# Side chains at a nanobody–aldolase interface

The starting design is a 117-residue nanobody (VHH) set against a bifunctional 4-hydroxy-2-oxoglutarate aldolase/2-dehydro-3-deoxy-phosphogluconate aldolase from Bacillaceae. All structures and binding effects described here come from computation, not experiment.

Target sequence: MIEKLKKDKIVAIFRNVPFEELLPQVDLLVENGIRIMEVTLDSPSALSSLYELKKRYDQDIHLGAGTVMRSEDVARVNDIGAEFIISPHIDIEVIKATKELGLTSIPGAFSPTEIATAHQYGADMIKVFPASTLGAEYVKNLKGPFSSIPFMATGGINEHNAKEFLESGYTSLGVGSSLTSVKDGDLIAFKQKVKAFTNLQLQ

Starting nanobody: QVQLAESGGGLVQPGGSLRLSCSASGGWDDIELVGWYRQAPGKQRELVASIHLRIKDYTNYADSVKGRFTISRDNVEKRVYLEMNNLKPEDTAVYYCNANDEDNPYWGQGTQVTVSS

Co-folded model of the target and the binder:
Amino acid sequence: MIEKLKKDKIVAIFRNVPFEELLPQVDLLVENGIRIMEVTLDSPSALSSLYELKKRYDQDIHLGAGTVMRSEDVARVNDIGAEFIISPHIDIEVIKATKELGLTSIPGAFSPTEIATAHQYGADMIKVFPASTLGAEYVKNLKGPFSSIPFMATGGINEHNAKEFLESGYTSLGVGSSLTSVKDGDLIAFKQKVKAFTNLQLQ
Amino acid sequence: QVQLAESGGGLVQPGGSLRLSCSASGGWDDIELVGWYRQAPGKQRELVASIHLRIKDYTNYADSVKGRFTISRDNVEKRVYLEMNNLKPEDTAVYYCNANDEDNPYWGQGTQVTVSS
């Protein structure tokens, strides 16, 4: 999974997206070259959404669960076919449960102490939130002491700043409504925006 | 659109205390993380403390303020507080409330804190 994140770089984050909008939006992303998806467990019907996405797209997408706060939920999303687990903070039991099932662990952290703890317990990547507020260069402070750890930038990432975050040393980007909705129904503008993200995959 | 207002700044002697308040209008239920940042003259804006609005007991503090400052929230009044104790001259700065939903940061106008005898 980490090699896919290094290659494809872009994770589309679905939070509170109604099921009737979910499948059409995932179709648009897959058609336009975005294939790594996260559904947050605090979303309505999140488990049903994960199940239907896995059933419909199977190997055409890489599917993960976000906002995973309890170790028992790791087992549930594993049974559905999720490949990675994003927790919003360092929860050692969530990290352990994730690694015991052979899944990719991506806990949220931004302080050096949090990152050290997550790494000690086997986290594969660190999600940095809120990335735009901290600034793209924040990752440089982390790569000194944590040079081998890949980082995902999440929070305020869009088509205008995405390149800057990757050039600063982030391995991948978590992107919300910029990828998980079509503003005003403008498919032309949406496809141009998606192209800005997918061009980063060619680097 | 989220709008933020800070209050509670002022002049205080070293060793004194202040309580900053940040109120949010519009979009409170969509905000995930609130942070207090500060900027002293000629310095970069720095994180002081943050609190998650949806995750219980998830807070972060800068090392320079640990044990002296406490961040807290009131979901009914839609406010975030920064209680600052044992204030030092180095704490003198403009303090900014920052709110983050998944897509956007939002900033208040700032409140001045001055620690001087």

Residues are numbered sequentially along each chain, not by an antibody scheme. The nanobody sits mainly on target loops. Its CDR1 lies against Phe129 and Pro130, its CDR2 reaches Asp42, Met69, Pro88 and His89, and its CDR3 hydrogen-bonds to Thr133, Gly156 and Ser177. Both CDR1 and CDR3 form salt bridges with the target's Arg15, while the framework rests on Phe110 and Thr133.

Each mutant is made from the running best and compared with it. Substituted residues always belong to the binder.

## 1. Positions 32 and 103

Would aspartate in place of Glu32, with leucine in place of Asp103, be a gain or a loss for binding?

Result: A large predicted loss, with no reliable pose. Glu32 pairs with the target's Arg15 and lies against Phe129, while Asp103 hydrogen-bonds to Ser177. Aspartate has less reach and leucine's side chain cannot hydrogen-bond, so either could be responsible.

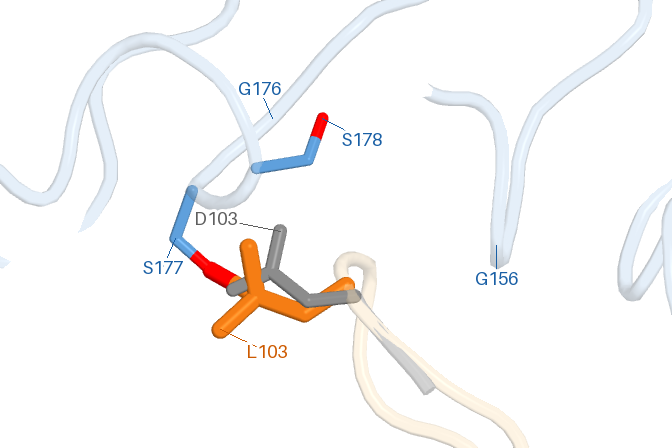
Leucine in place of Asp103 near the target's Gly156, Gly176, Ser177 and Ser178, with the old side chain gray, the new one orange and target residues blue. Only one of the repeated predictions is pictured each time, with dashes for its possible hydrogen bonds; the discussion ignores those that don't recur across predictions.

## 2. Positions 101 and 105

Are leucine in place of Asp101 and isoleucine in place of Pro105 expected to enhance or reduce affinity?

Result: Expected to reduce it sharply. Asp101 only grazes the target's Phe129, and Pro105 its Ser132 and Thr133, so contacts explain little. The mutant cannot be placed with confidence, perhaps because CDR3 changes shape.

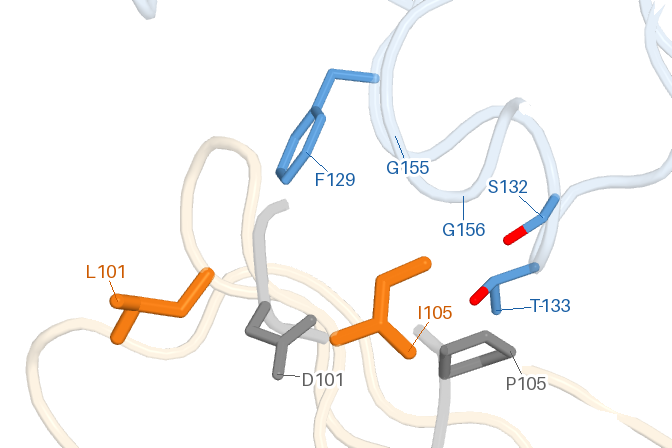
Leucine in place of Asp101 and isoleucine in place of Pro105, with the target's Phe129, Ser132, Thr133, Gly155 and Gly156.

## 3. Positions 33 and 58

Do valine in place of Leu33 and phenylalanine in place of Tyr58 reduce affinity?

Result: Yes, the prediction falls steeply and the pose becomes uncertain. Leu33 nestles against the target's Phe129 and Pro130, and Tyr58 against His89. Valine is shorter and phenylalanine lacks the hydroxyl, but their effects cannot be separated.

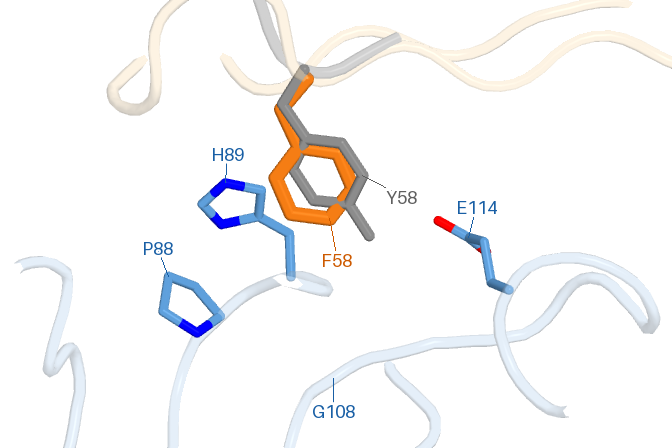
Phenylalanine in place of Tyr58, laid onto the earlier pose, with the target's Pro88, His89, Gly108 and Glu114.

## 4. Positions 33 and 102

Could isoleucine in place of Leu33, with aspartate in place of Glu102, give a tighter hold?

Result: No, a much looser predicted hold, without a dependable pose. Glu102 forms a salt bridge with the target's Arg15 and a backbone hydrogen bond with Gly156. Both substitutions preserve chemical character, which suggests that length or branching matters at one position or both.

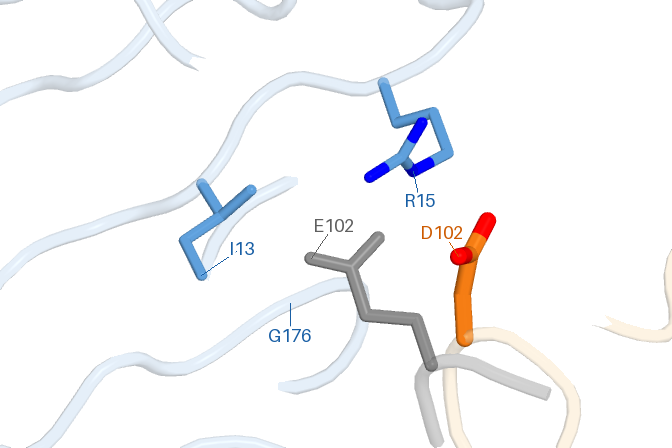
Aspartate in place of Glu102, laid onto the earlier pose, with the target's Ile13, Arg15 and Gly176.

## 5. Positions 58 and 103

Would valine in place of Tyr58, with proline in place of Asp103, be a gain or a loss?

Result: A heavy computed loss, and no trustworthy pose. Valine removes the ring lying against the target's His89. Proline removes the carboxylate facing Ser177 and constrains the backbone. Either could account for the drop.

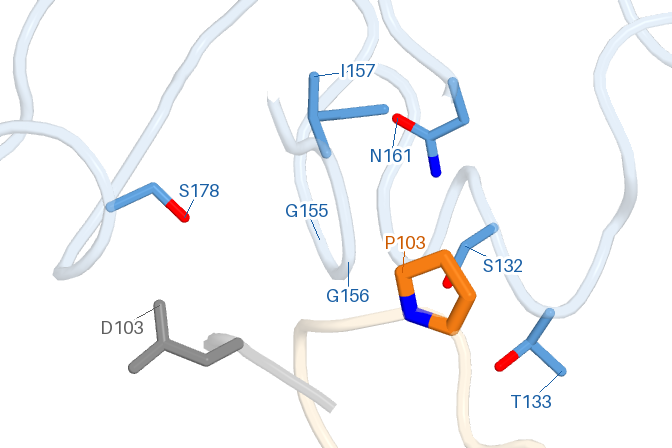
Proline in place of Asp103, laid onto the earlier pose, with target residues including Gly155, Gly156 and Ser178.

## 6. Position 33

Is alanine in place of Leu33 expected to be affinity-enhancing or affinity-reducing?

Result: Expected to be strongly reducing, with the pose unresolved. A methyl group probably cannot cover the target's Phe129 and Pro130 as leucine does. This lone substitution shows that the starting design is sensitive here.

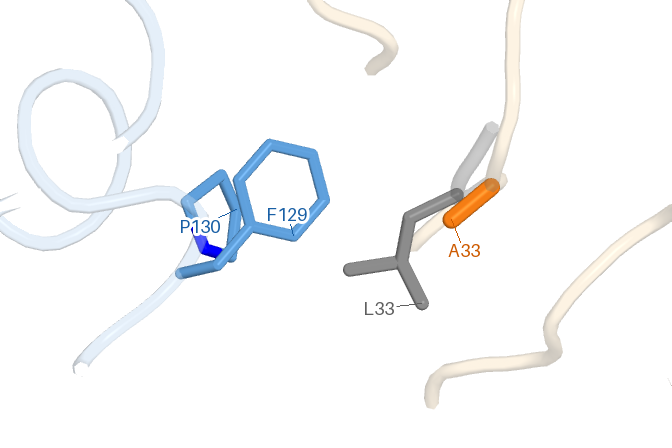
Alanine in place of Leu33, laid onto the earlier pose, with the target's Phe129 and Pro130.

## 7. Position 50

Does glycine in place of Ser50 reduce affinity?

Result: Yes, greatly in the model, which finds no convincing pose. Ser50 only brushes the target's Phe110, too little to explain this. Glycine's flexibility may unsettle the base of CDR2.

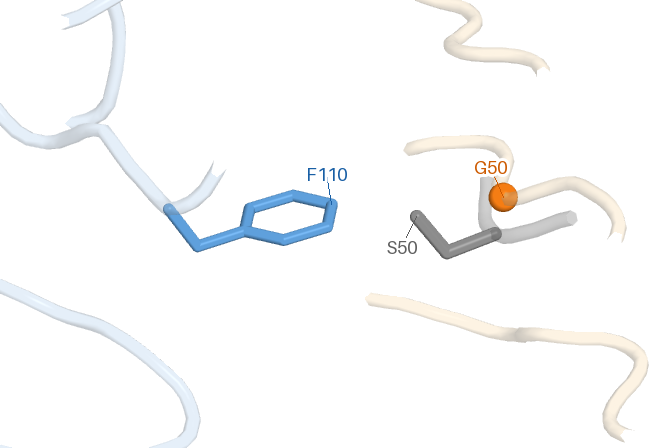
Glycine in place of Ser50, with the target's Phe110.

## 8. Positions 98 and 102

Could phenylalanine in place of Asn98, with valine in place of Glu102, tighten the hold?

Result: No, the predicted hold is far looser and the placement unreliable. Asn98 rests against the target's Thr133, where a ring may be too bulky. Valine gives up Glu102's charge and length near Arg15. Neither can be singled out.

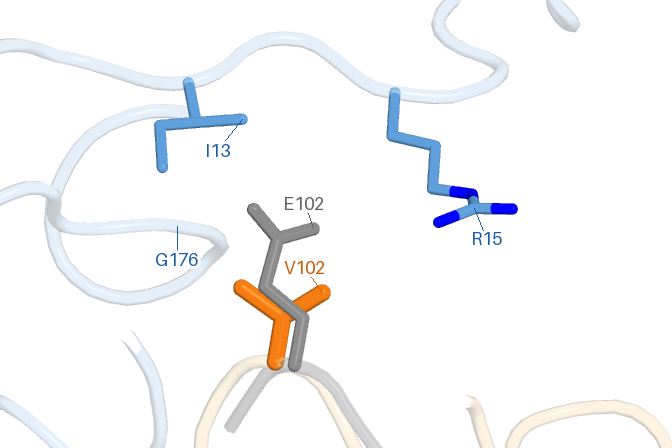
Valine in place of Glu102, with the target's Ile13, Arg15 and Gly176.

## 9. Position 100

Would arginine in place of Asn100 be a gain or a loss?

Result: A large predicted loss, leaving the pose in doubt. Asn100 fits against the target's Pro130 and hydrogen-bonds to Thr133. A long, charged side chain probably cannot reproduce that compact arrangement.

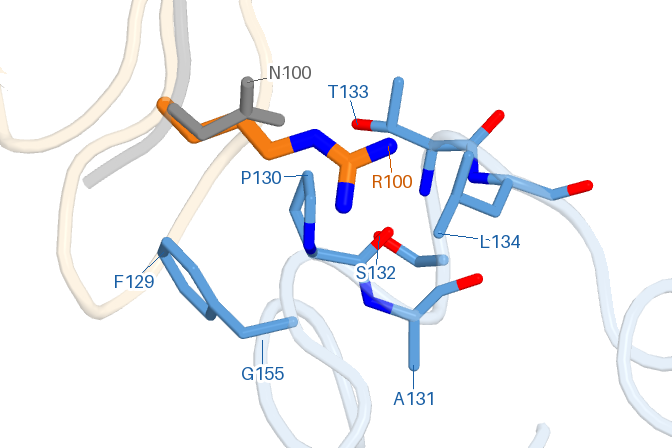
Arginine in place of Asn100, laid onto the earlier pose, with the target's Phe129 through Leu134 and Gly155.

## 10. Positions 58 and 98

Are threonine in place of Tyr58 and tyrosine in place of Asn98 expected to enhance or reduce affinity?

Result: Expected to reduce it severely, with no credible pose. The mutant removes a ring beside the target's His89 and adds one beside Thr133. Lost packing, crowding or both may be involved.

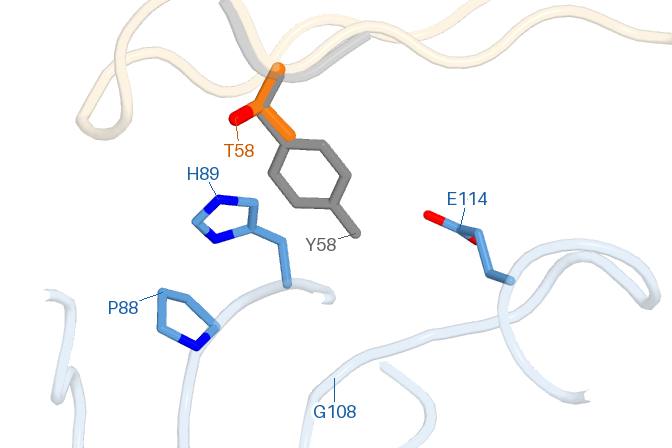
Threonine in place of Tyr58, laid onto the earlier pose, with the target's Pro88, His89, Gly108 and Glu114.

## 11. Positions 102 and 103

Do tryptophan in place of Glu102 and leucine in place of Asp103 reduce affinity?

Result: Yes, predicted affinity drops a long way and no firm pose emerges. The carboxylates facing the target's Arg15 and Ser177 both go, and tryptophan adds considerable bulk. Every mutant so far lacking Asp103 fares badly, though each carries a second substitution.

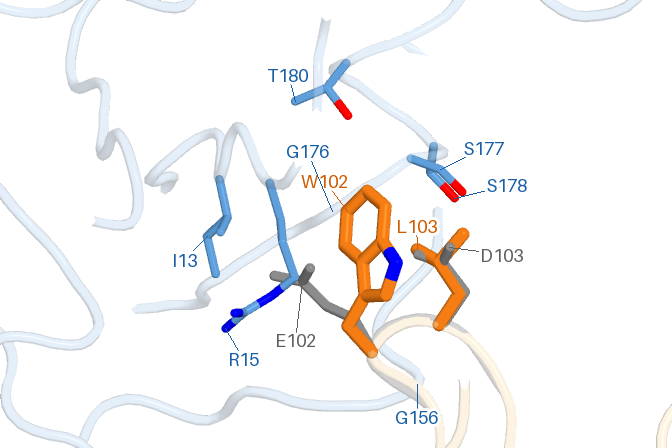
Tryptophan in place of Glu102 and leucine in place of Asp103, laid onto the earlier pose, with target residues including Ile13, Arg15 and Ser177.

## 12. Positions 55 and 104

Could valine in place of Ile55, with histidine in place of Asn104, give a tighter hold?

Result: Yes, a tighter predicted hold. Ile55 touches the target's Met69 and Pro88, whereas the smaller valine touches Pro88 and His89. Asn104 has no steady contact, and histidine just skims Gly156. The binder's Tyr58 also gains packing against Glu114, and its Asn100 against Phe129, suggesting a snugger seating overall. Neither substitution can be credited alone, and both enter the running best.

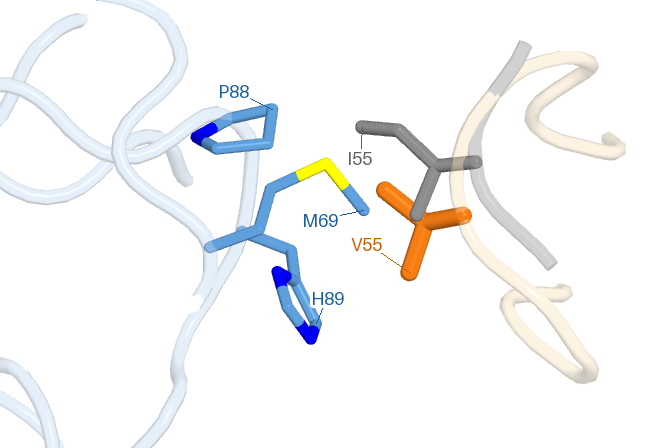
Valine in place of Ile55, with the target's Met69, Pro88 and His89.

## 13. Position 101

Would threonine in place of Asp101 be a gain or a loss?

Result: A predicted gain. Both side chains make only glancing contact with the target's Phe129 and Gly155, so contacts do not explain it. A small, neutral, polar residue may suit the loop better. Thr101 is carried forward.

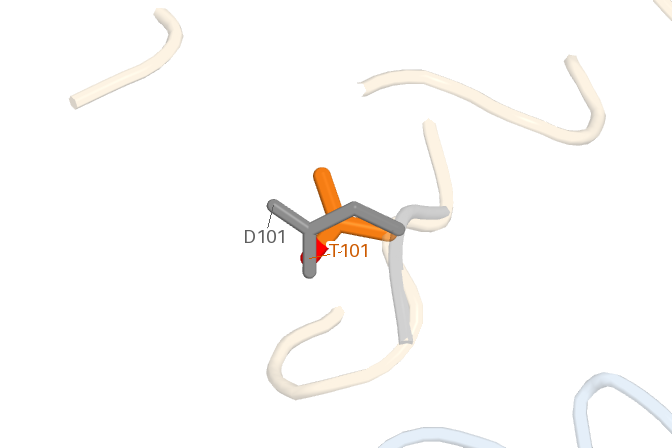
Threonine in place of Asp101, with no target residue close enough to be drawn.

## 14. Position 54

Is glutamine in place of Arg54 expected to be affinity-enhancing or affinity-reducing?

Result: Expected to be neither. Arg54 forms a salt bridge with the target's Asp42 but sits near the like-charged Arg15. Glutamine drops both interactions and only grazes Met69, so the lost attraction and relieved repulsion may cancel. The running best keeps arginine.

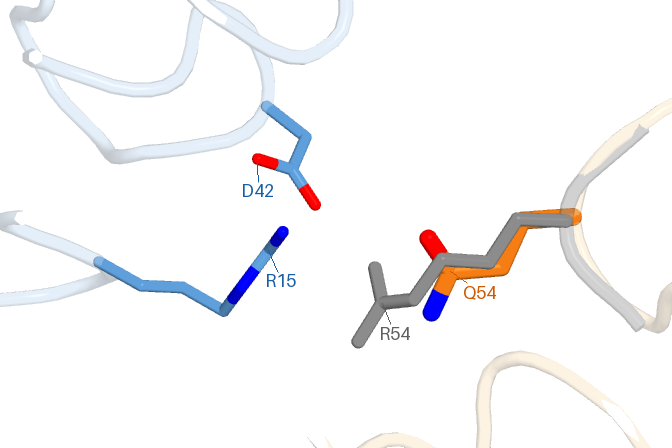
Glutamine in place of Arg54, with the target's Arg15 and Asp42.

## 15. Positions 54 and 102

Do tryptophan in place of Arg54 and leucine in place of Glu102 reduce affinity?

Result: No, they are predicted to raise it. Tryptophan gives up the Asp42 salt bridge, escapes the repulsion and lies against the target's Arg15 and Thr67. Leucine gives up Glu102's bridge to Arg15, keeps its contact with Ile13 and backbone bond to Gly156, and adds Gly176.

Elsewhere, the binder loses Glu32's bridge to Arg15, Val55's contact with Pro88 and a hydrogen bond from Asn98 to Thr133. Nonpolar packing apparently outweighs these losses, although each substitution's share is unknown. Both join the running best.

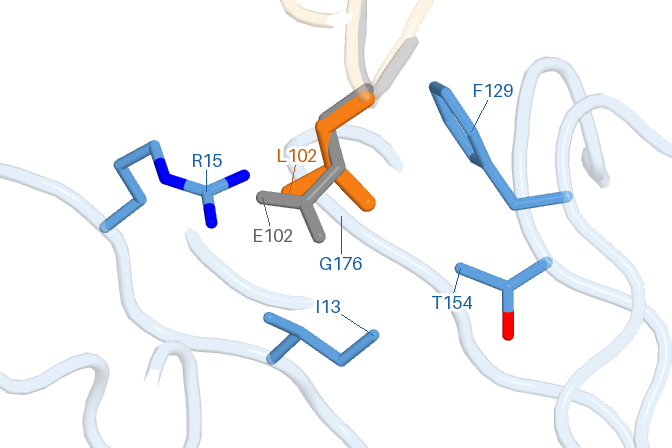
Leucine in place of Glu102, with the target's Ile13, Arg15, Phe129, Thr154 and Gly176.

## 16. Position 101

Could isoleucine in place of Thr101 tighten the hold?

Result: No, the modelled hold is far looser, with no dependable pose. Thr101 scarcely meets the target's Phe129, Gly155 and Gly156. Isoleucine is similarly branched but larger and without a hydroxyl, so size or polarity may matter within the loop. That would also fit leucine in mutant 2.

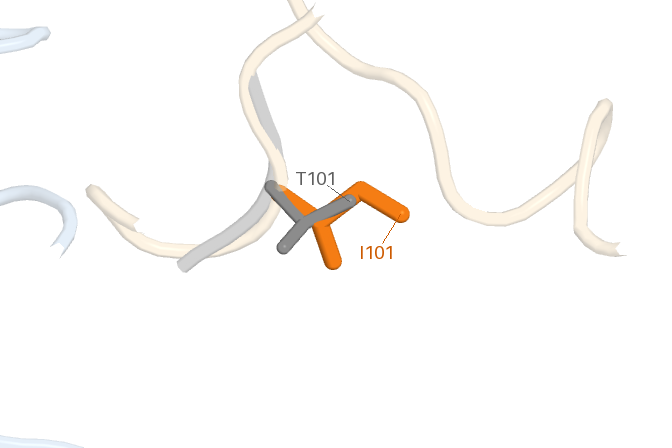
Isoleucine in place of Thr101, laid onto the earlier pose, with no target residue close enough to be drawn.

## 17. Position 105

Would glycine in place of Pro105 be a gain or a loss?

Result: Neither one, by prediction. Glycine keeps proline's faint contacts with the target's Ser132 and Thr133 but not Gly156, and the binder's Trp54 loses touch with Thr67. The proline ring seems dispensable here, but the running best retains it.

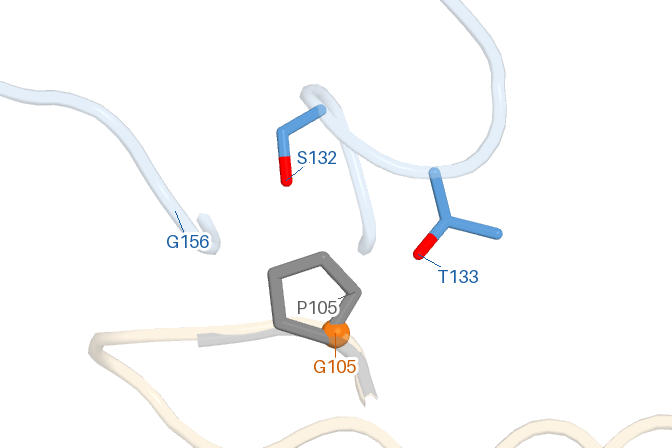
Glycine in place of Pro105, with the target's Ser132, Thr133 and Gly156.

## The overall best design

Mutant 15 is the best overall, with Trp54, Val55, Thr101, Leu102 and His104. Its predicted binding is far better than the starting design's, and its interface is modelled with confidence.

Final nanobody: QVQLAESGGGLVQPGGSLRLSCSASGGWDDIELVGWYRQAPGKQRELVASIHLWVKDYTNYADSVKGRFTISRDNVEKRVYLEMNNLKPEDTAVYYCNANTLDHPYWGQGTQVTVSS

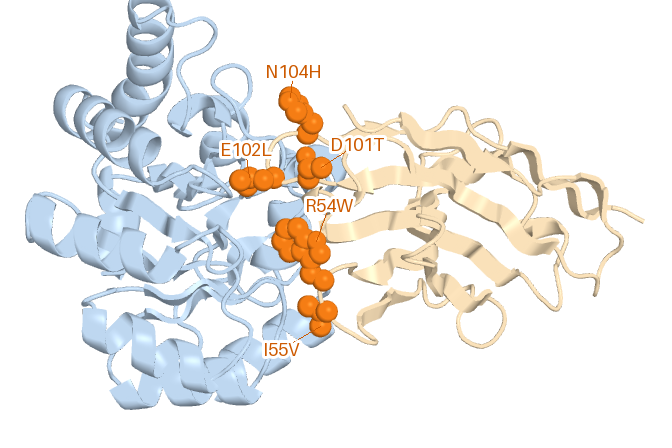
The final complex, with the target pale blue, the binder pale orange and side chains that differ from the start as orange spheres.

## What this target wants from a binder

Around the target's Arg15 and Ile13, the predictions favor packing over salt bridges: an aromatic at binder position 54 together with leucine at 102, whose backbone bonds to Gly156. Aspartate, valine and tryptophan at 102 fare badly, though only in paired substitutions.

Elsewhere they favor compact polar anchors, with Asn100 bonding to the target's Thr133 and Asp103 to Ser177. Tyr58 lies against His89, as does Val55, and also hydrogen-bonds to Glu114. Glu32 and Asn100 cover Phe129. In the framework, Leu47 and Asn60 meet Phe110, and Tyr37 and Trp107 meet Thr133.

The predictions also favor threonine at 101 and argue against bulky nonpolar residues there, arginine at 100, alanine at 33 and glycine at 50. Positions 50 and 101 show that a residue with little target contact can still matter greatly to predicted binding.